Scientist: The target is a PRD domain-containing protein from Bacillales, possibly a single domain of it: MDLNQLKERMDILLASSVVSTKAADITMLAFMHLHSHLKKEAIDGAEMLFTHLPTALTRIEKGEQVEAPHPALLDEVRQSPEASIAMKEIGYVQQQWKDQLPQEEIDFLLIHYTNVLQVNKGGN
The binder is a nanobody, numbered straight along its chain: EVQLVESGGGLVQAGGSLRLSCAASGREFIFYIMGWFRQAPGKERTFVARISLLGSSTYYADSVKGRFTISRDNAKNTVYLQMNSLKPEDTAIYYCAAGDLRRSDDDFDYWGQGTQVTVSS

Structure prediction before any mutation:
């Protein structure tokens, strides 16, 4: 996924009212932040992360809650070498959101970000 | 809502090798633990192998341990079963399975249609 593909995806999600303008804007900033860390024009395996993120932010705006991920899933993700970098990327999203993200949403974002970072590991 | 399609089955001589693939369609592959099961003629479906979301943990049935290797490629939404040192007893329909951990279930909820593996002596 490159920036043009992300923009097209955000336009589709906005047009169908699946995501808010605020959520889409923050998603674009999150992609650019991750892109600059990875130093890659295209981020492999990122389509689900950058669909989940704006949907999650829209859910948070509406005050909707999700159940936490299964503990075994989080155990593997937290032990991954990429988890600390994933938390920094989520920290950037939280800074742009300008409010605390619910822990359950942070947990799902950790899974998504950790997977993407692992897939793009060593892909200079 | 995941769909699973197995491939790579066929006829092979004892001692040979095959690689099975399972392509997952749908958007949520990273939330699935993935597994392989097999069903010999007239028998119940039995567990073969399981792999965690990031591939850091694998588990094998005793009958295949050391001969079979499960792996996953999350960029391609694909799971593999490398089968080495095949025996006539490995003859079965092999099924790919997925368990959705977002639902807090430990069970495999989604199944492929299966691919035939036949090992001749």
């Amino acid at each position: 996924m490159d920036l043009n593909q992300l923009k097209e995806r955000m336009d589709i999600l906005l047009a169908s009212s699946v995501v808010s303008t605020k959520a889409a804007d923050i998603t674009m900033l999150a992609f650019m932040h991750l892109h600059s860390h990875l130093k890659k024009e295209a981020i492999d395996g990122a389509e689900m992360l950058f669909t989940h993120l704006p949907t999650a932010l829209t859910r948070i705006e509406k005050g909707e809650q999700v159940e936490a991920p299964h503990p075994a899933l989080l155990d593997e993700v937290r032990q991954s070498p990429e988890a600390s970098i994933a938390m920094k990327e989520i920290g950037y999203v939280q800074q742009q959101w300008k409010d605390q993200l619910p822990q359950e949403e942070i947990d799902f974002l950790l899974i998504h970000y950790t997977n993407v970072l692992q897939v793009n590991k060593g892909g200079n | 809502e995941v769909q699973l399609v197995e491939s790579g089955g066929g006829l092979v001589q004892a001692g040979g090798s095959l690689r099975l693939s399972c392509a997952a369609s749908g958007r949520e592959f990273i939330f699935y633990i993935m597994g392989w099961f097999r069903q010999a003629p007239g028998k119940e479906r039995t567990f073969v192998a399981r792999i965690s979301l990031l591939g850091s943990s694998t588990y094998y049935a005793d009958s295949v341990k050391g001969r079979f290797t499960i792996s996953r490629d999350n960029a391609k939404n694909t799971v593999y079963l490398q089968m080495n040192s095949l025996k006539p007893e490995d003859t079965a329909i092999y099924y790919c399975a997925a368990g959705d951990l977002r639902r807090s279930d430990d069970d495999f909820d989604y199944w492929g249609q299966g691919t035939q593996v036949t090992v001749s002596s």
Everything said here about structure or binding comes from computed models, not from measurement.

Scientist: The first step has two swaps, p.Glu28Asp in CDR1 and p.Ser57Arg in CDR2. The starting model has no trustworthy pose, so the old contacts can't be read. How do the swaps affect the bound state?

Colleague: It is predicted to be stabilised, so this version becomes the parent. Arg57 now forms a salt bridge with the target's Asp75 and a hydrogen bond to its Gln79, while Asp28 makes only marginal contact with Met48. A positive side chain facing an acidic residue probably helps, though the two swaps aren't separated.

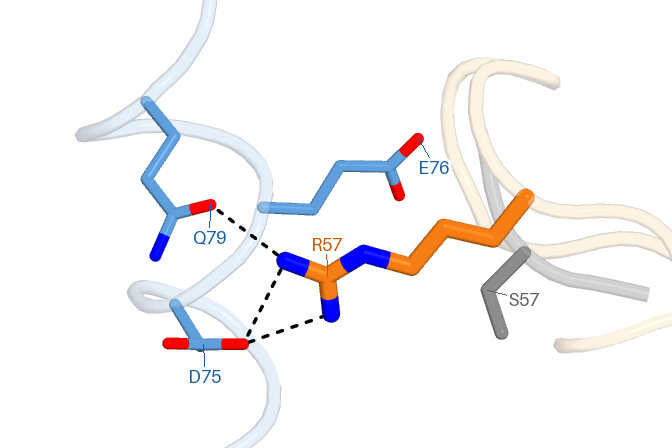
Close-up of p.Ser57Arg, with the old side chain in gray, the new one in orange and the target's Asp75, Glu76 and Gln79 in blue. The close-ups each come from a single predicted structure, whose polar contacts are dashed; the description keeps to bonds found in a majority of the models.

Scientist: Next, p.Ser52Lys and p.Arg57Lys, both in CDR2. In the parent, Ser52 hydrogen-bonds the target's Glu76, and Arg57 holds Asp75 and Gln79. What would you expect?

Colleague: Expect much weaker binding, by the prediction; the parent stays. No reliable pose emerges, so there are no new contacts to read. Lys57 keeps the positive charge, so loss of charge can't be the explanation, and the contacts don't supply another.

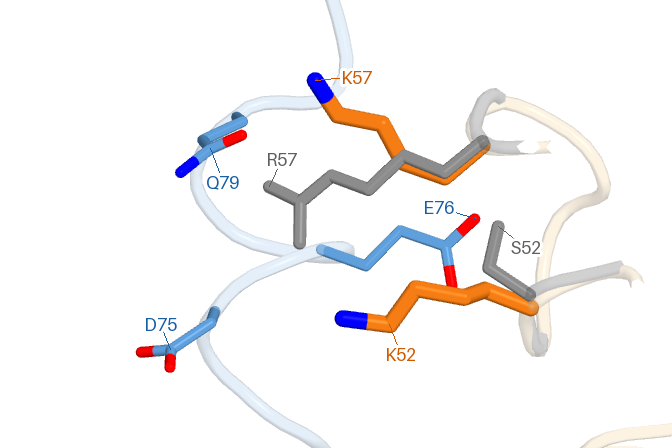
Close-up of p.Arg57Lys and p.Ser52Lys, with the target's Asp75, Glu76 and Gln79.

Scientist: Now p.Leu54Met in CDR2 with p.Ser104Asp in CDR3. Leu54 packs against the target's Glu76, Val77, Asn115 and Gln118, and its backbone hydrogen-bonds Glu76 and Gln118. Ser104 sits against His70. Would the binder bind any differently from the parent?

Colleague: Yes, far more weakly in the prediction, so the parent is kept. The model no longer places the binder with confidence. Methionine is a mild change from leucine, so the new charge at 104 may matter more, but the pair can't be untangled.

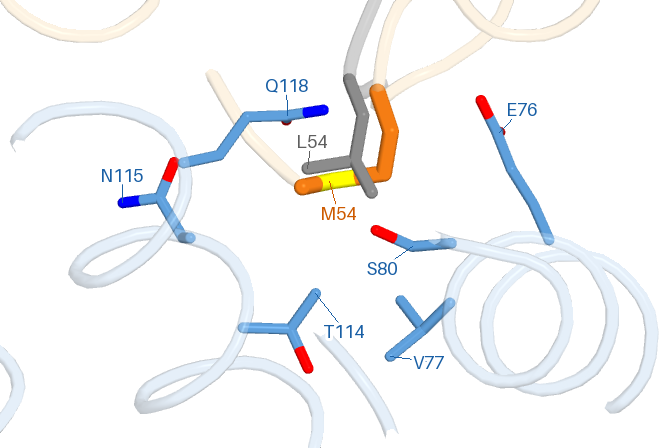
Close-up of p.Leu54Met, with the target's Glu76, Val77, Ser80, Thr114, Asn115 and Gln118.

Scientist: The next step pairs p.Phe31Trp in CDR1 with p.Leu54Tyr. Phe31 packs on the target's Leu73, Ile111 and His112; Leu54 has the contacts just described. Positive, negative or null for affinity?

Colleague: Negative, most likely, and the parent stands. The modelled binder moves to a different site. Trp31 lies against the target's Leu3, Met28 and Met32, while Tyr54 packs around Met10, Leu14, Ala24, Asp25 and Met28 and hydrogen-bonds Asp11, with a backbone bond to Asp25. Perhaps the larger aromatic rings no longer fit the original surface.

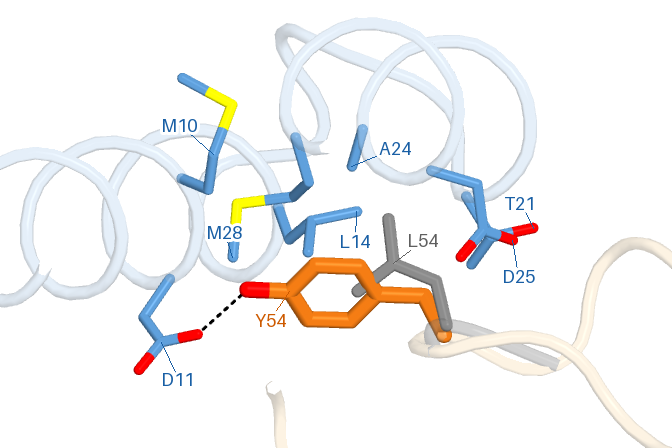
Close-up of p.Leu54Tyr, with the old binder laid onto the new pose and the target's Met10, Asp11, Leu14, Thr21, Ala24, Asp25 and Met28.

Scientist: Then p.Leu54Asn and p.Ser56Ala. Ser56 packs on the target's Glu76 and hydrogen-bonds it through both backbone and side chain. Is predicted binding better or worse?

Colleague: Worse, by a wide margin, so the parent is unchanged. The pose is lost. Asparagine gives up leucine's greasy surface and alanine has no hydroxyl to bond Glu76; either loss could contribute.

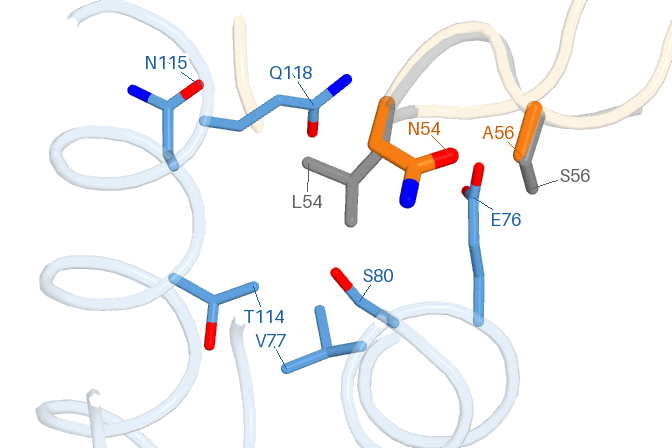
Close-up of p.Leu54Asn and p.Ser56Ala, with the variant laid onto the earlier pose and the target's Glu76, Val77, Ser80, Thr114, Asn115 and Gln118.

Scientist: What about p.Ser52Phe with p.Leu53Glu? Ser52 hydrogen-bonds the target's Glu76. Leu53 packs on Leu73 and gives Glu76 a backbone hydrogen bond. Does that make a stronger partner than the parent?

Colleague: No, a much weaker one is predicted, and the parent remains. Again there is no dependable pose. Glu53 would put a negative charge near the target's Glu76, so repulsion is a plausible cause, though Phe52 also removes a polar contact.

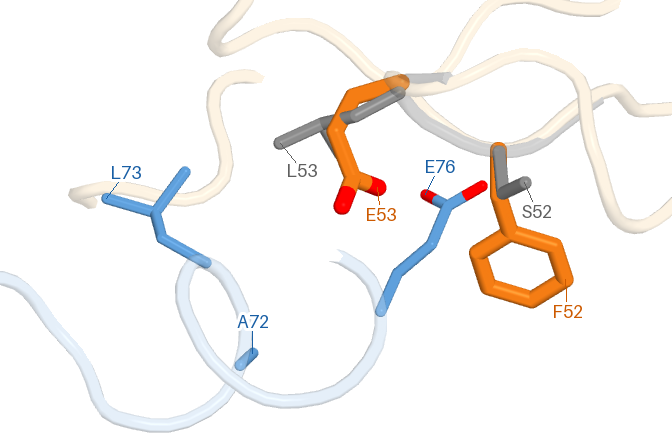
Close-up of p.Leu53Glu and p.Ser52Phe, with the variant laid onto the earlier pose and the target's Ala72, Leu73 and Glu76.

Scientist: Next come p.Ser56Gln and p.Ser104Tyr. Ser56 has its paired bonds to the target's Glu76, and Ser104 rests on His70. What happens to the bound state?

Colleague: It is predicted to be heavily destabilised; the parent holds. Neither new residue has a readable contact. Both are much bulkier than serine, so crowding is a reasonable guess, at one position or both.

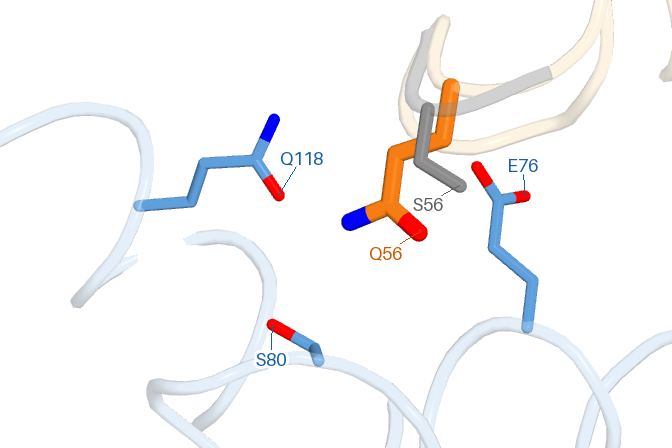
Close-up of p.Ser56Gln, with the target's Glu76, Ser80 and Gln118.

Scientist: Now p.Ser56Asn with p.Leu101Gly in CDR3. Ser56 is as before, and Leu101 packs on the target's Leu73. What would you expect?

Colleague: Expect weaker binding, likely, with the parent retained. The model offers no firm pose. Glycine has no side chain to cover Leu73, which may cost something, but Asn56 could share the blame.

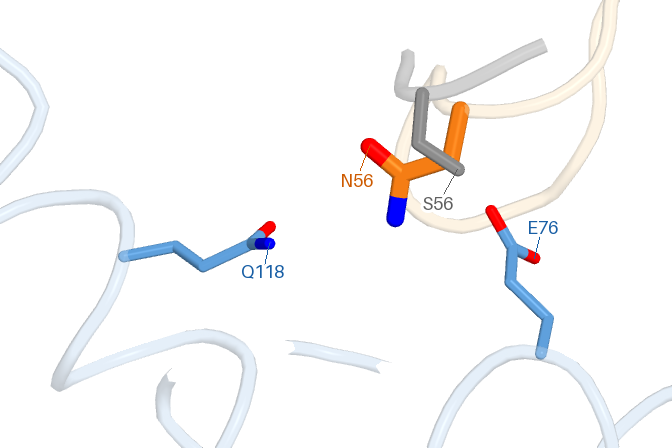
Close-up of p.Ser56Asn, with the target's Glu76 and Gln118.

Scientist: The next step is p.Arg57Asn and p.Arg102Leu. Arg57 holds the target's Asp75 and Gln79, while Arg102, in CDR3, only grazes Leu73. Any different from the parent?

Colleague: Yes, far more weakly, the models suggest, so the parent stays. The pose disappears. Asparagine is shorter and uncharged, so it can't form the salt bridge to Asp75. That is the likelier cause, given how little Arg102 touches.

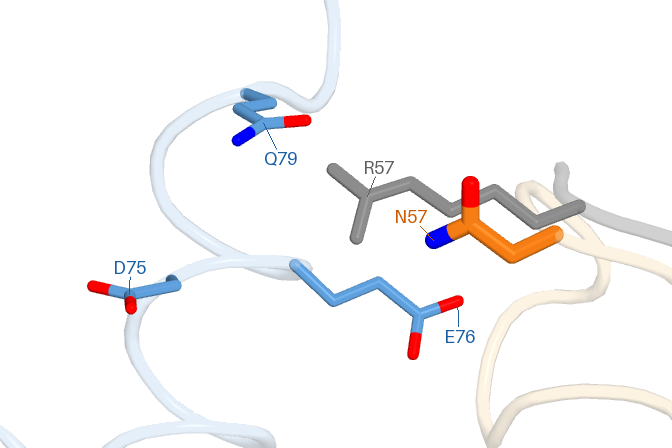
Close-up of p.Arg57Asn, with the target's Asp75, Glu76 and Gln79.

Scientist: Then p.Leu53Gly and p.Leu101Tyr. Both leucines pack on the target's Leu73, and the backbone of Leu53 also bonds Glu76. How would you rate the pair for affinity?

Colleague: Positive, and strongly so in the prediction; this becomes the new parent. Gly53 keeps the backbone bond to Glu76, and Tyr101 packs on both His70 and Leu73. Elsewhere, Ile30 gains Ile111 and Arg57 packs on Glu76, while Leu54 loses Gln118 and Ser104 loses His70. Tyrosine's larger ring probably covers more of the target, but the swaps came together.

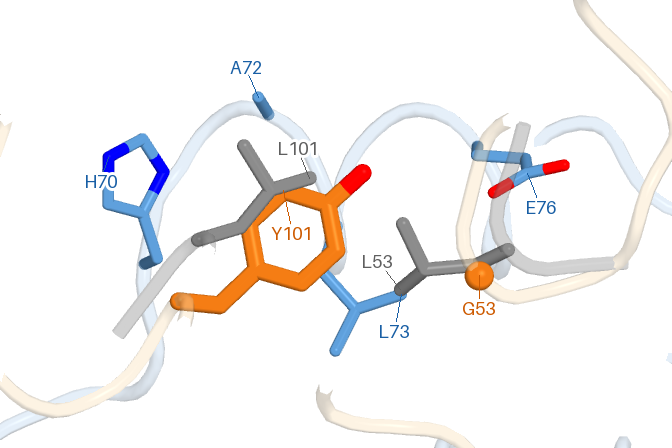
Close-up of p.Leu101Tyr and p.Leu53Gly, with the target's His70, Ala72, Leu73 and Glu76.

Scientist: On that parent, p.Arg27Asp in CDR1 and p.Ser56Ile. Arg27 packs on the target's Met48, and Ser56 still bonds Glu76 twice. Better or worse?

Colleague: Worse, by far, according to the models, so the parent is kept. No confident placement survives. Isoleucine can't replace the side-chain hydrogen bond to Glu76, which may be part of it; the effect of Asp27 isn't isolated.

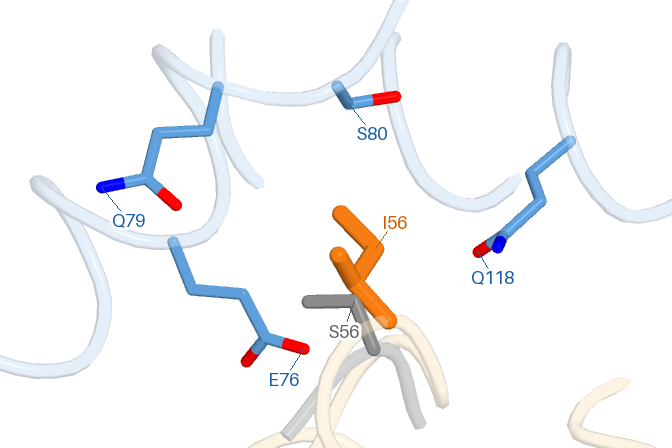
Close-up of p.Ser56Ile, with the target's Glu76, Gln79, Ser80 and Gln118.

Scientist: Next, p.Arg57Tyr with p.Tyr101Ala. Arg57 packs on the target's Glu76 and hydrogen-bonds Gln79; Tyr101 covers His70 and Leu73. Is the result a stronger partner?

Colleague: No, a far weaker one is predicted, and the parent stands. The pose falls apart. Alanine is too small to cover what tyrosine did, and Tyr57 lacks arginine's charge, so both may hurt.

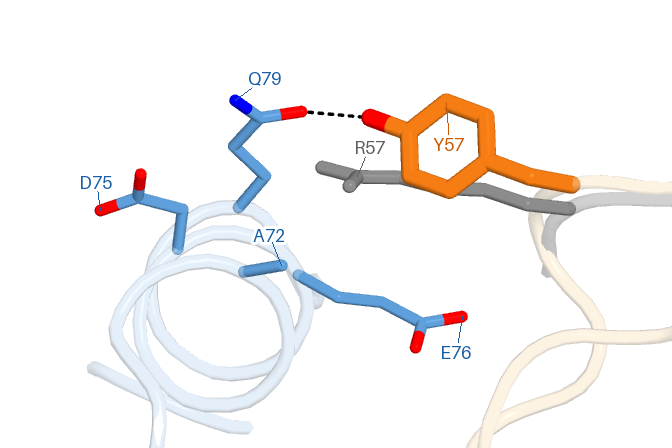
Close-up of p.Arg57Tyr, with the target's Ala72, Asp75, Glu76 and Gln79.

Scientist: What do p.Gly55Ser and p.Ser56Arg do to the bound state? Gly55 gives the target's Glu76 a backbone hydrogen bond, and Ser56 bonds it through backbone and side chain.

Colleague: It is predicted to be strongly destabilised, so the parent remains. This time there are contacts to read. Ser55 keeps its backbone bond. Arg56 keeps its own, packs on Glu76, Gln79 and Ser80, and its side chain bonds the backbone of Gln79. But Arg57 loses Glu76 and Gln79, perhaps because the bulky new neighbour displaces it.

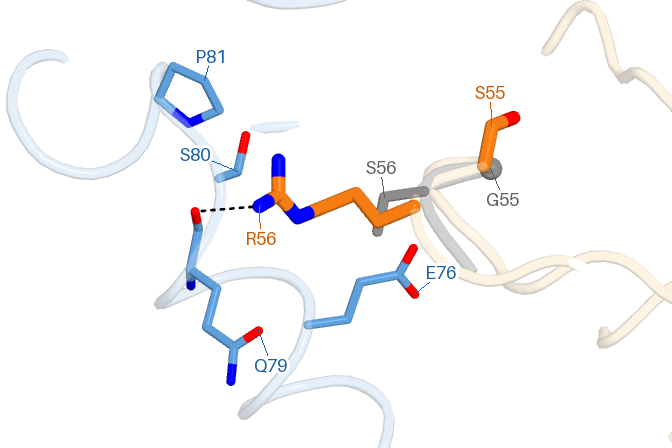
Close-up of p.Ser56Arg and p.Gly55Ser, with the target's Glu76, Gln79, Ser80 and Pro81.

Scientist: Now p.Arg27Ala and p.Leu54Arg. Arg27 packs on the target's Met48; Leu54 packs on Glu76, Val77 and Asn115, with a backbone bond to Glu76. What would you expect?

Colleague: Expect much weaker binding, by the prediction; the parent stays. Yet Arg54 looks busy: it keeps the backbone bond, packs on Glu76, Val77 and Ser80, forms a salt bridge with Glu82 and hydrogen-bonds Thr114 and Gln118. Ala27 has no steady contact, and bonds from Gly53, Arg57 and Asn74 to the target vanish. Those losses may outweigh the gains, but the contacts don't settle it.

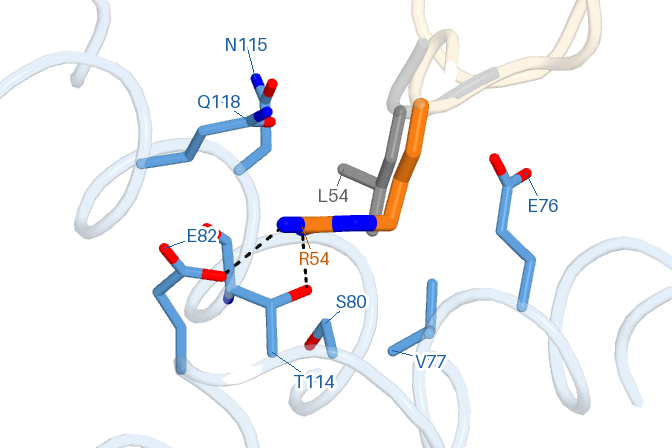
Close-up of p.Leu54Arg, with the target's Glu76, Val77, Ser80, Glu82, Thr114, Asn115 and Gln118.

Scientist: Then p.Gly53Glu with p.Ser56Thr. Gly53 offers the target's Glu76 a backbone bond, and Ser56 makes its usual pair. Different from the parent?

Colleague: Yes, much more weakly bound in the models, so the parent is unchanged. No trustworthy pose remains. Threonine keeps a hydroxyl, so Glu53, another negative charge near Glu76, is the likelier problem, though not a proven one.

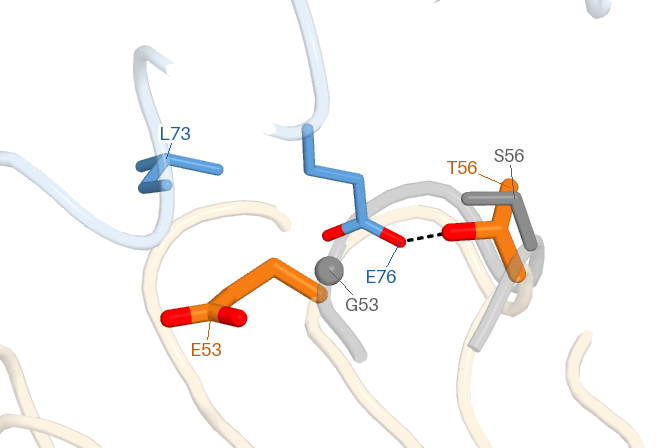
Close-up of p.Ser56Thr and p.Gly53Glu, with the target's Leu73 and Glu76.

Scientist: And p.Ile30Val in CDR1 with p.Arg102Tyr in CDR3? Ile30 packs on the target's Ile111 and Asn115, while Arg102 has no steady contact. Positive, negative or null?

Colleague: Positive, most likely, and this version replaces the parent. Val30 keeps Asn115 but gives up Ile111, while Tyr102 now packs on the target's Phe108. That new aromatic contact is the probable source of the gain, though the swaps weren't tested apart.

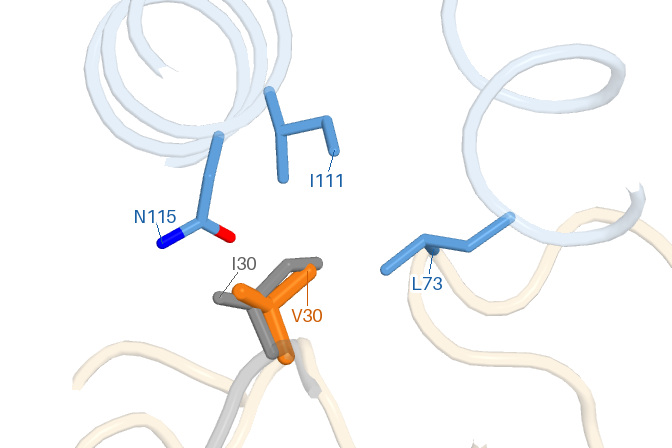
Close-up of p.Ile30Val, with the target's Leu73, Ile111 and Asn115.

Scientist: So where does the design end up?

Colleague: That last version is the best overall, predicted to bind far better than the start. It carries Asp28, Val30, Gly53, Arg57, Tyr101 and Tyr102: EVQLVESGGGLVQAGGSLRLSCAASGRDFVFYIMGWFRQAPGKERTFVARISGLGSRTYYADSVKGRFTISRDNAKNTVYLQMNSLKPEDTAIYYCAAGDYYRSDDDFDYWGQGTQVTVSS

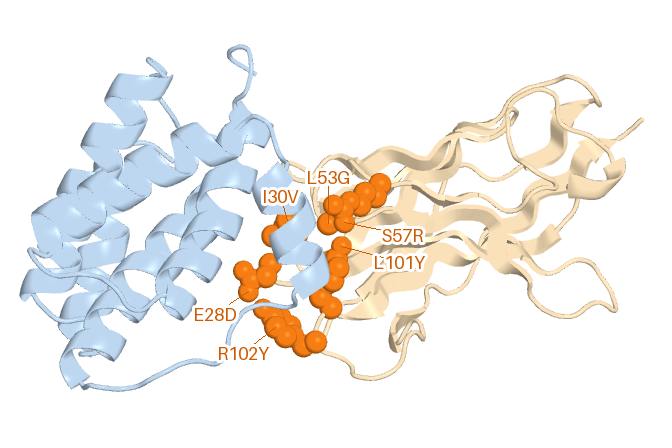
The whole final complex, with the target in pale blue, the binder in pale orange and the side chains that differ from the start as orange spheres.

Scientist: What does this target want from a binder?

Colleague: The predictions favor a CDR2 that wraps around the target's Glu76. Position 56 wants a small, polar serine: Ala, Gln, Asn, Ile, Arg and Thr all did worse, though always beside another swap. Position 57 favors arginine, for Asp75 and Gln79; Lys, Asn and Tyr all fell short, again in pairs. Position 54 favors leucine, and extra contacts from arginine didn't rescue it. Serine at 52 and glycine at 53 suit the models, and glutamate at 53 is best avoided, having failed in two different parents.

In CDR3, tyrosines at 101 and 102 cover His70, Leu73 and Phe108; Gly or Ala at 101 looks too small. In CDR1, Phe31 packs on a greasy patch including Leu73 and Ile111, and Arg27 rests on Met48. Avoid judging a swap by its own contacts alone, since a busy new side chain can coincide with losses next door. And because every step changed two residues, each of these lessons remains a lead to test singly.